# Minibinder design review: a Chromobacterium target

The target was the phage tail assembly chaperone-like domain-containing protein from Chromobacterium.

Target sequence: MIVYFSPSRCGFYDQDSSIRPEDAVEVTLDAYHALLDAQAAGAVIGVDDKGQPVARPKPPATLDEQAAQARLFRDELLKDALAVLDRHASQKSYGIPTTLIEEQARQWAVYAQALRDVPQQPDFPVKTTWPAKPQ

Starting binder: SRLELFTRFAQEFPPLGQALVREAVERARSDEELAELIARVLEEAGPEERFLARRFFERLAERGGPRIYVRLAERAARR

Structure prediction before any mutation:
């Protein structure tokens, strides 16, 4: 395998890439593996003054970025919890045997409320305590 | 390119990136093969990591990227 690096795209390509940018330059497989190892250890890949790939320290996420990511994850978990609760309410309302007993439904409601309250935790978003999903 | 995709993915998700990028570079020959490798790695990831990976592939598919990765990431999240 031959690995190429494009400084303009900040990206890697192999010899089988259907469209490789014109500025792509060959990098040794050893250099590429070293960059992957650095990346796995937390570095980000940038471009140096000579157009070569280099591993740099990753900037820490800002508080706004951490909060936004946590809210997206919370919203996904909350969506699933609300779907469970909606199914239970619908089954009860139409006299269909419910998938959950009432205590299980209550546990899902407690979980959903804890998810709504996540952004109000004292250490949010730096330290977020995720409520446990009901079993 | 698959290399570009997974190098960017590894930058956003370092714990998953270690397994995925090495496996992708050295083993995968198609998008289907790579998507199956991703799914196996995601099955061992925590739920937040699986969610973030799914969102990464959804953004990529919105830009015209392959949808196979989204489907396999969703399958891994369901378990």
């Amino acid at each position: 395998m031959i690995v190429y690096f494009s400084p303009s795209r900040c990206g890697f390509y192999d010899q089988d890439s259907s469209i490789r940018p014109e500025d792509a330059v060959e990098v040794t497989l050893d250099a590429y593996h070293a960059l992957l190892d650095a990346q796995a250890a937390g570095a980000v890949i940038g471009v140096d003054d000579k157009g070569q790939p280099v591993a740099r320290p990753k900037p820490p996420a800002t508080l706004d970025e951490q909060a936004a990511q946590a809210r997206l994850f919370r919203d996904e978990l909350l969506k699933d919890a609300l779907a469970v609760l909606d199914r239970h309410a619908s089954q009860k309302s139409y006299g269909i045997p419910t998938t959950l007993i009432e205590e299980q439904a209550r546990q899902w409601a407690v979980y959903a409320q804890a998810l709504r309250d996540v952004p109000q935790q004292p250490d949010f978003p730096v330290k977020t305590t995720w409520p446990a999903k009901p079993q | 390119s698959r290399l570009e995709l997974f190098t960017r993915f590894a930058q956003e998700f370092p714990p998953l990136g270690q397994a995925l990028v090495r496996e992708a570079v050295e083993r995968a020959r198609s998008d289907e093969e790579l998507a199956e490798l991703i799914a196996r790695v995601l099955e061992e990831a925590g739920p937040e990591e699986r969610f973030l990976a799914r969102r990464f592939f959804e953004r990529l598919a919105e830009r015209g990227g392959p949808r196979i990765y989204v489907r396999l990431a969703e399958r891994a999240a369901r378990r």

Every structure and outcome here was predicted by computer, and none was measured in a laboratory.

## Trial 1. Positions 18, 22 and 26

The starting binder, the first lead, received Gln18 to Val in helix 2, with Arg22 to Ala and Glu26 to Gln in helix 3. Gln18 had rested against target Ala40, Arg22 had formed a salt bridge with target Asp37, and Glu26 had hydrogen-bonded to target His33.

The mutations yielded a binder predicted to grip less firmly, and were dropped. It could not be placed reliably on the target; losing the salt bridge was one possible cause.

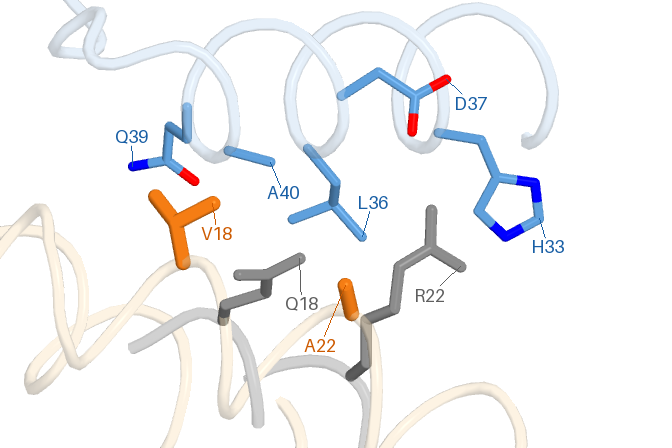
Gln18 to Val and Arg22 to Ala near target Asp37 and Ala40, with old side chains gray, new ones orange and target residues blue. Throughout, dashed lines are the polar contacts of just the one model drawn; the text follows the consensus of the predictions, so the two can differ.

## Trial 2. Positions 1, 7 and 18

Ser1 to Tyr, Thr7 to Ser and Gln18 to Tyr came together. Terminal Ser1 had touched target Tyr13 and hydrogen-bonded to the target's Phe12 backbone. Thr7, in helix 1, had contacted target Phe12 and Gln39, while Gln18 met target Ala40.

Predicted binding trailed that of the current lead, which stayed. No dependable pose emerged, and no single mutation could be blamed.

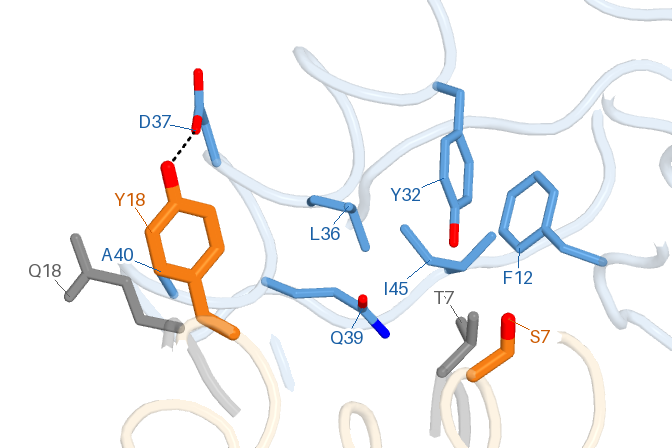
Gln18 to Tyr and Thr7 to Ser near target Phe12, Gln39 and Ala40.

## Trial 3. Positions 10, 52 and 66

This trial combined Ala10 to Leu in helix 1, Leu52 to Arg in helix 5 and Pro66 to Ser in a loop. Ala10 had grazed target Gln39, Leu52 had lain against target Gln69, and Pro66 had made no lasting contact.

The mutations were expected to raise affinity, and all three entered the current lead. Leu10 packed against target Leu36, Gln39 and Ala40, while Arg52 kept target Gln69 and Ser66 stayed uninvolved. Binder Glu48 also reached target Trp130. Leucine plausibly filled space that alanine had left empty, though it was never tested alone.

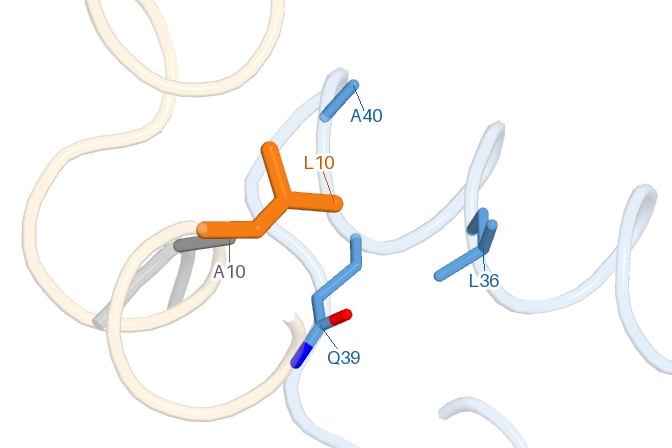
Ala10 to Leu beside target Leu36, Gln39 and Ala40.

## Trial 4. Position 51

Phe51 to Arg replaced a helix 5 ring that had sat against target Leu72, Phe73 and Glu76.

Swapped into the current lead, it severely impaired predicted binding and was discarded. The complex could not be modelled with confidence. Despite the nearby glutamate, a charged side chain probably suited the hydrophobic leucine and phenylalanine poorly.

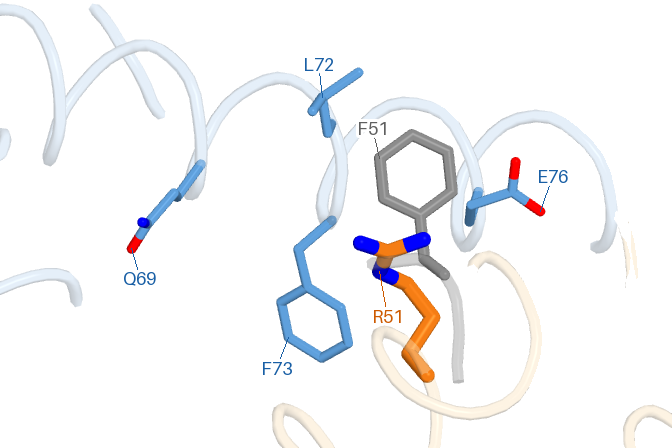
Phe51 to Arg beside target Leu72, Phe73 and Glu76.

## Trial 5. Position 18

Gln18 to Tyr was tried alone. In the current lead, the glutamine packed against target Ala40 and hydrogen-bonded to its backbone.

The variant was predicted to bind about as well, and was not adopted. Tyr18 only brushed target Ala40, suggesting that the hydrogen bond was dispensable.

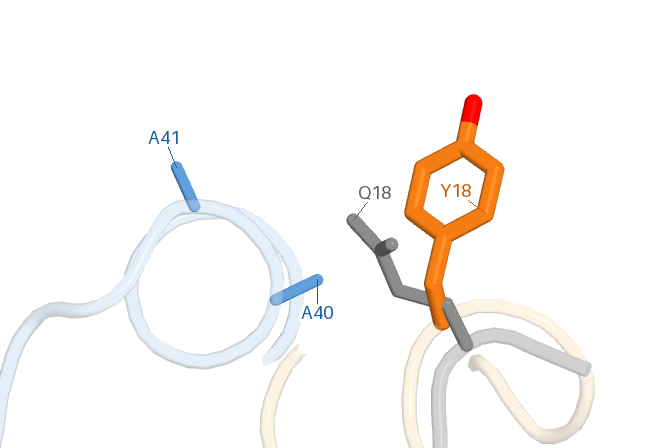
Gln18 to Tyr beside target Ala40 and Ala41.

## Trial 6. Positions 22 and 26

Arg22 to Tyr and Glu26 to Arg altered helix 3. Arg22 had touched target His33 and paired with target Asp37; Glu26 had touched target Met1 and hydrogen-bonded to His33.

The modelled interaction lost strength against the current lead, which was retained. Tyr22 scarcely reached target Asp37, Arg26 held no stable contact, and binder Ser1 and Gln18 lost hydrogen bonds. The original charges probably matched this surface better.

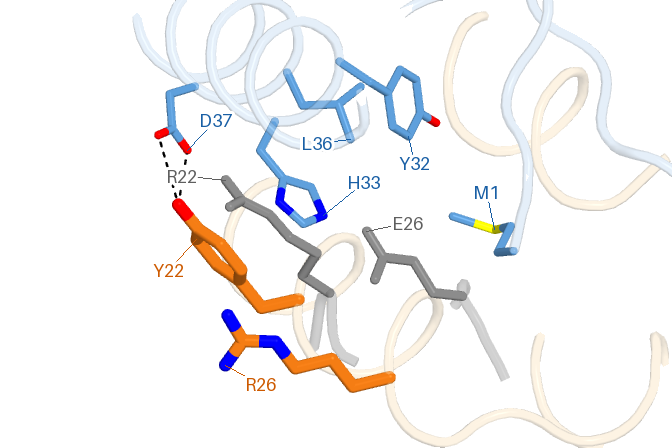
Arg22 to Tyr and Glu26 to Arg near target Met1, His33 and Asp37.

## Trial 7. Position 51

Phe51 to Gln put a neutral amide where the ring had met target Leu72, Phe73 and Glu76.

It yielded a binder predicted to grip far less firmly, so Phe51 stayed. No trustworthy pose was found. Together with trial 4, this pointed to lost hydrophobic packing more than to charge.

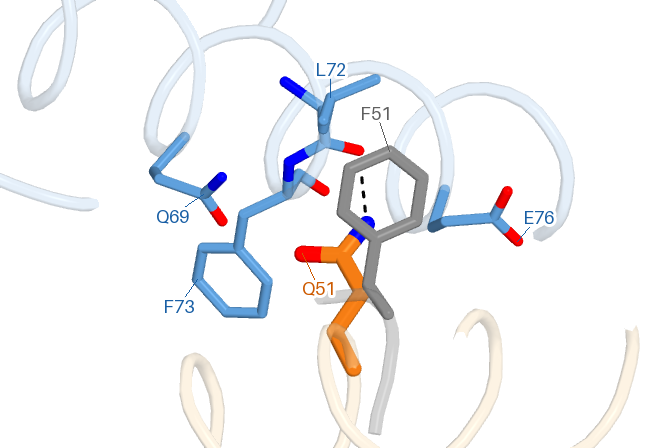
Phe51 to Gln beside target Leu72, Phe73 and Glu76.

## Trial 8. Position 6

Phe6 to Val shortened a helix 1 side chain that had leaned on target Leu36.

Computed binding resembled that of the current lead, which kept Phe6. Val6 hardly touched target Leu36, and binder Gln11 and Glu26 lost contacts. Binder Val21 now packed against that leucine, perhaps compensating.

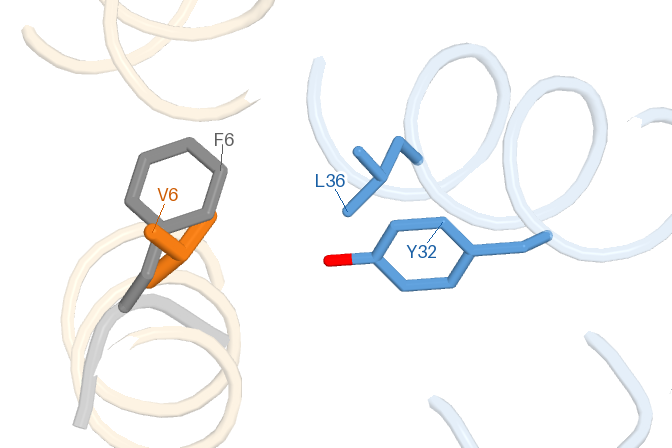
Phe6 to Val beside target Tyr32 and Leu36.

## Trial 9. Positions 51 and 55

Phe51 to Trp was paired with Arg55 to His in helix 5. Phe51 had covered target Leu72, Phe73 and Glu76, while Arg55 had skimmed target Gln69 and Leu72.

The pair was expected to lower affinity and was dropped. Trp51 still packed against target Leu72 and Phe73 and hydrogen-bonded to target Glu76, which His55 grazed. Losses elsewhere included binder Arg22's salt bridge. The larger ring may have shifted the binder, but its effect was not isolated.

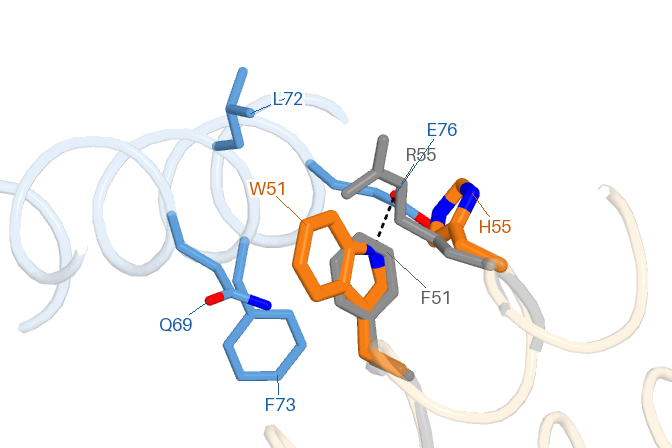
Phe51 to Trp and Arg55 to His near target Leu72, Phe73 and Glu76.

## Trial 10. Position 7

Thr7 to Ala trimmed a helix 1 residue that had packed against target Phe12 and hydrogen-bonded through its own backbone to target Gln39.

Placed in the current lead, it impaired predicted binding and was not kept. The backbone bond survived, but the Phe12 contact vanished. Threonine's extra bulk probably mattered, and new packing by binder Val21 and Val25 apparently could not replace it.

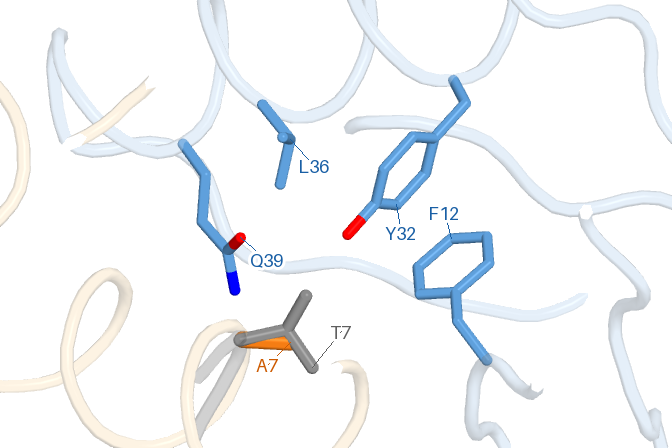
Thr7 to Ala beside target Phe12 and Gln39.

## Trial 11. Positions 18, 51 and 52

The mutations were Gln18 to Arg, Phe51 to Ala and Arg52 to Asn. The old residues had contacted the target at Ala40, the Leu72–Phe73 patch and Gln69, respectively.

The variant was predicted to bind far worse and was rejected. Its placement was uncertain. Removing the Phe51 ring was the likeliest cause, given trials 4 and 7, though the other mutations may have contributed.

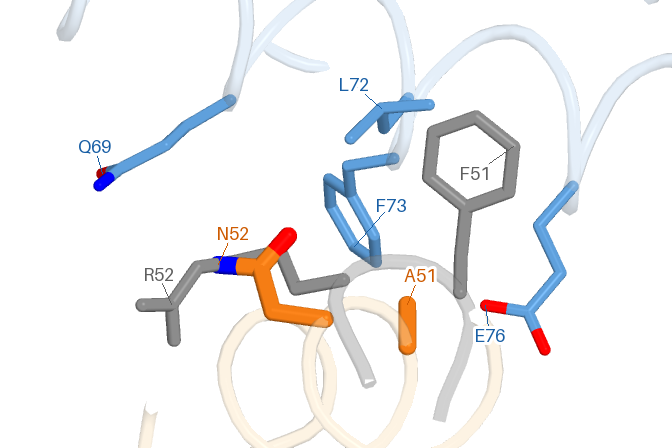
Phe51 to Ala and Arg52 to Asn near target Gln69, Leu72 and Phe73.

## Trial 12. Position 4

Glu4 to Phe replaced a helix 1 residue that had formed a salt bridge with target Arg9 and a backbone-to-backbone hydrogen bond with target Phe12.

The predicted interaction gained strength, and this variant became the current lead. Phe4 kept the backbone bond and lay against target Gly11 and Tyr13, while binder Ser1 gained a hydrogen bond to target Ser17. Glycine leaves room for a ring, and covering that surface probably outweighed the salt bridge.

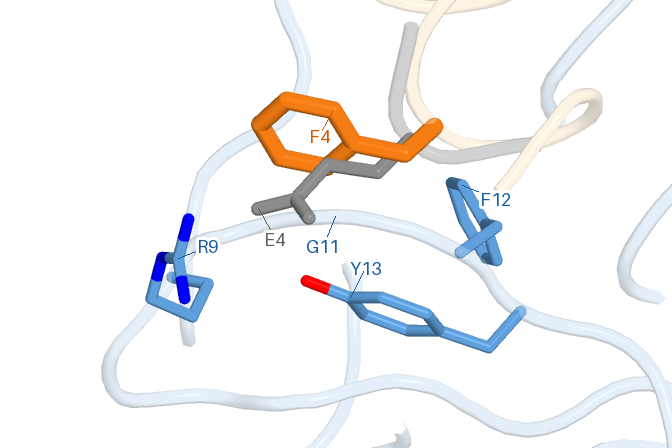
Glu4 to Phe beside target Arg9, Gly11, Phe12 and Tyr13.

## Trial 13. Positions 26, 48 and 60

Glu26 to Arg accompanied two helix 5 mutations, Glu48 to Pro and Leu60 to Tyr. Glu26 had contacted target Met1 and His33. Glu48 had touched target Phe73 and hydrogen-bonded to target Trp130, whereas Leu60 had no regular target partner.

They yielded a binder predicted to grip far less firmly, and none was kept. Without a reliable pose, the cause remained unclear, although proline could not have reproduced glutamate's side-chain hydrogen bonding.

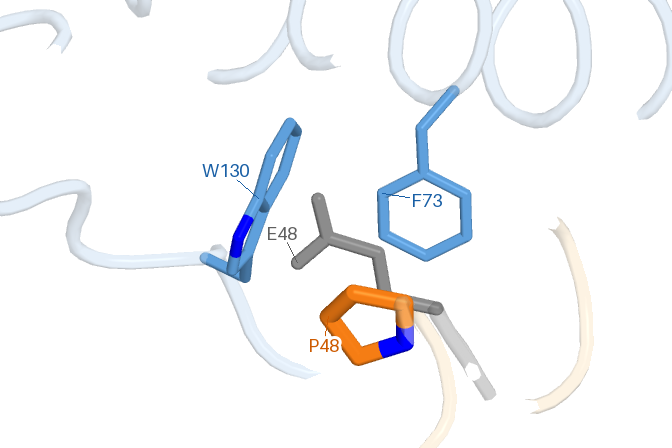
Glu48 to Pro beside target Phe73 and Trp130.

## Trial 14. Position 4

Phe4 to Tyr added a hydroxyl to the ring lying against target Gly11 and Tyr13.

Predicted binding resembled that of the current lead, so Phe4 remained. Tyr4 preserved the contacts and also touched target Arg9, suggesting that the shared ring supplied most of the benefit.

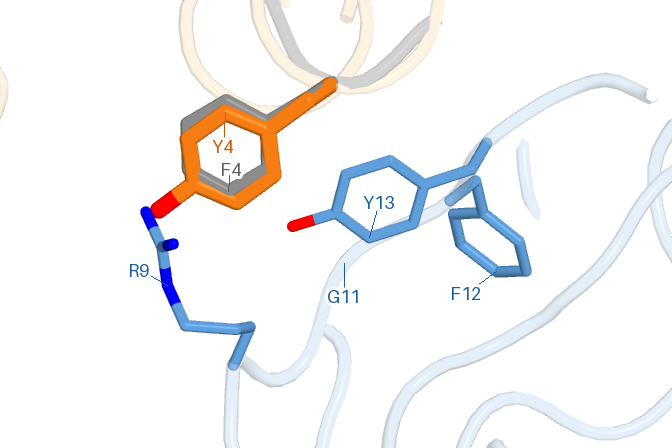
Phe4 to Tyr beside target Arg9, Gly11 and Tyr13.

## Trial 15. Positions 53 and 71

Ala53 to Val in helix 5 came with Arg71 to Glu in helix 6. Neither old residue had touched the target consistently.

The pair was expected to raise affinity, and both joined the current lead. Neither new residue made a lasting contact, so the interface did not explain the gain. An effect on the binder's own fold was possible.

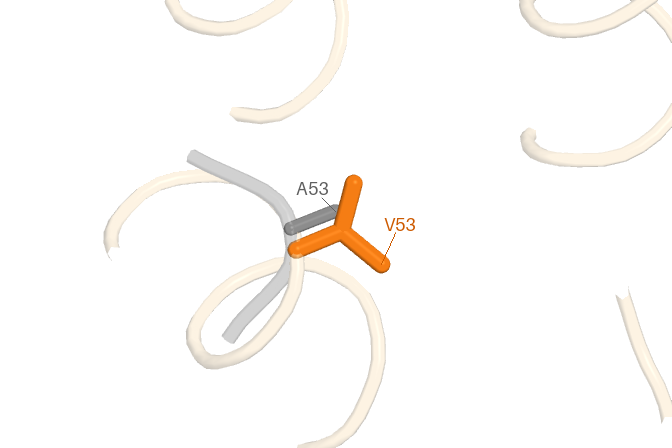
Ala53 to Val, with no target residue close enough to draw.

## Trial 16. Position 18

Gln18 to Met exchanged the helix 2 amide resting on target Ala40 for a nonpolar side chain.

Introduced into the current lead, it sharply impaired predicted binding and was dropped. Met18 still met target Ala40, but binder Pro14 lost that contact, and binder Ser1 lost target Tyr13 and Ser17. These shifts did not readily explain so large a loss, especially as tyrosine had been tolerated in an earlier lead.

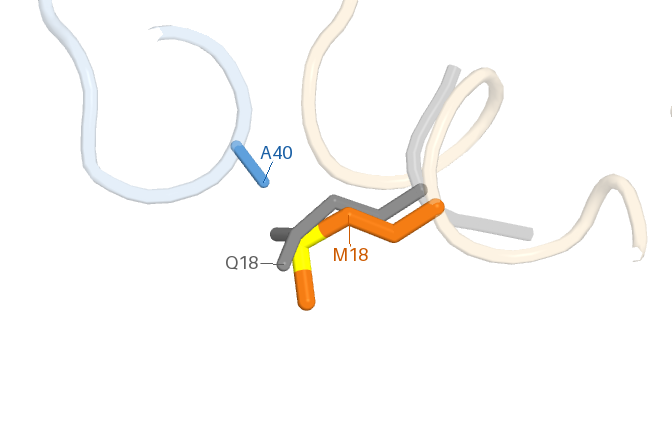
Gln18 to Met beside target Ala40.

## Trial 17. Positions 3 and 8

Leu3 to Val and Arg8 to Lys altered helix 1. Leu3 had nestled among target Met1, Val3, Phe12, Tyr13, Asp14 and Tyr32. Arg8 had hydrogen-bonded to the target backbone at Arg9 and Cys10.

The variant was predicted to bind worse and was not adopted. The new valine gained a backbone hydrogen bond to target Asp14 but missed target Met1 and Val3, and Lys8 bonded only to target Cys10. Shorter reach and the loss of arginine's forked hydrogen-bonding group may both have mattered.

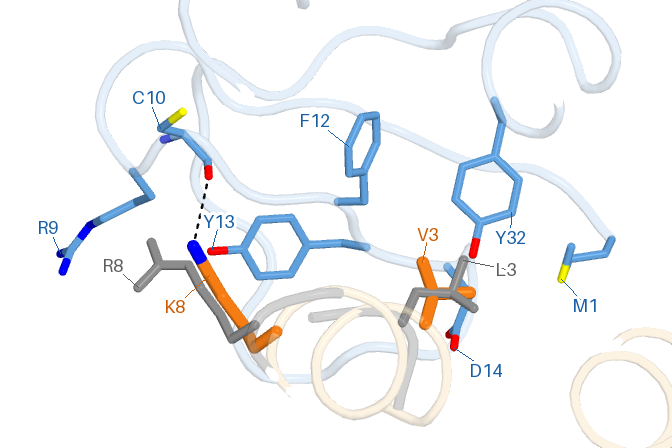
Leu3 to Val and Arg8 to Lys near target Met1, Arg9, Cys10 and Phe12.

## The final design

The best design came from trial 15 and was predicted, with a confident interface, to bind far better than the start. It carried Glu4 to Phe, Ala10 to Leu, Leu52 to Arg, Ala53 to Val, Pro66 to Ser and Arg71 to Glu.

Final sequence: SRLFLFTRFLQEFPPLGQALVREAVERARSDEELAELIARVLEEAGPEERFRVRRFFERLAERGGSRIYVELAERAARR

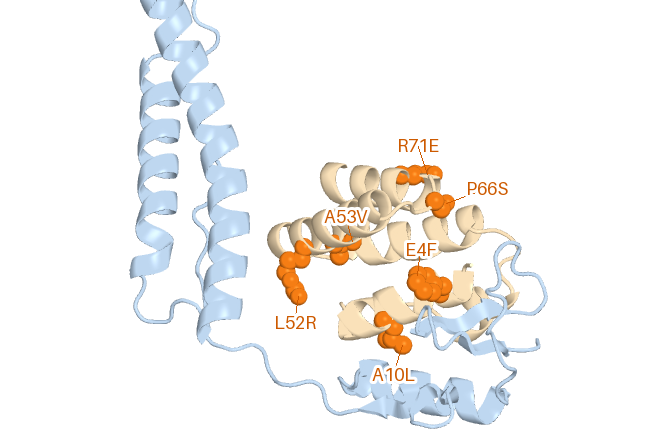
The final complex, with the target pale blue, the binder pale orange and side chains that differ from the start as orange spheres.

## What this target wants from a binder

The predictions favored two aromatic anchors: Phe51 against target Leu72 and Phe73, and phenylalanine or tyrosine at position 4 over target Gly11 and Tyr13. They also preferred threonine to alanine at position 7, beside target Phe12.

Combined mutations gave less direct support to leucines at positions 3 and 10, near target Phe12 and Leu36, respectively. The same held for the polar contacts of Arg8 with the target backbone, Arg22 with target Asp37, Glu26 with target His33 and Glu48 with target Trp130.

Binder position 6 tolerated valine, and position 18 tolerated tyrosine. The predictions weighed most clearly against arginine or glutamine at position 51 and methionine at position 18, and every variant that replaced Arg22 or Glu26 also fared worse.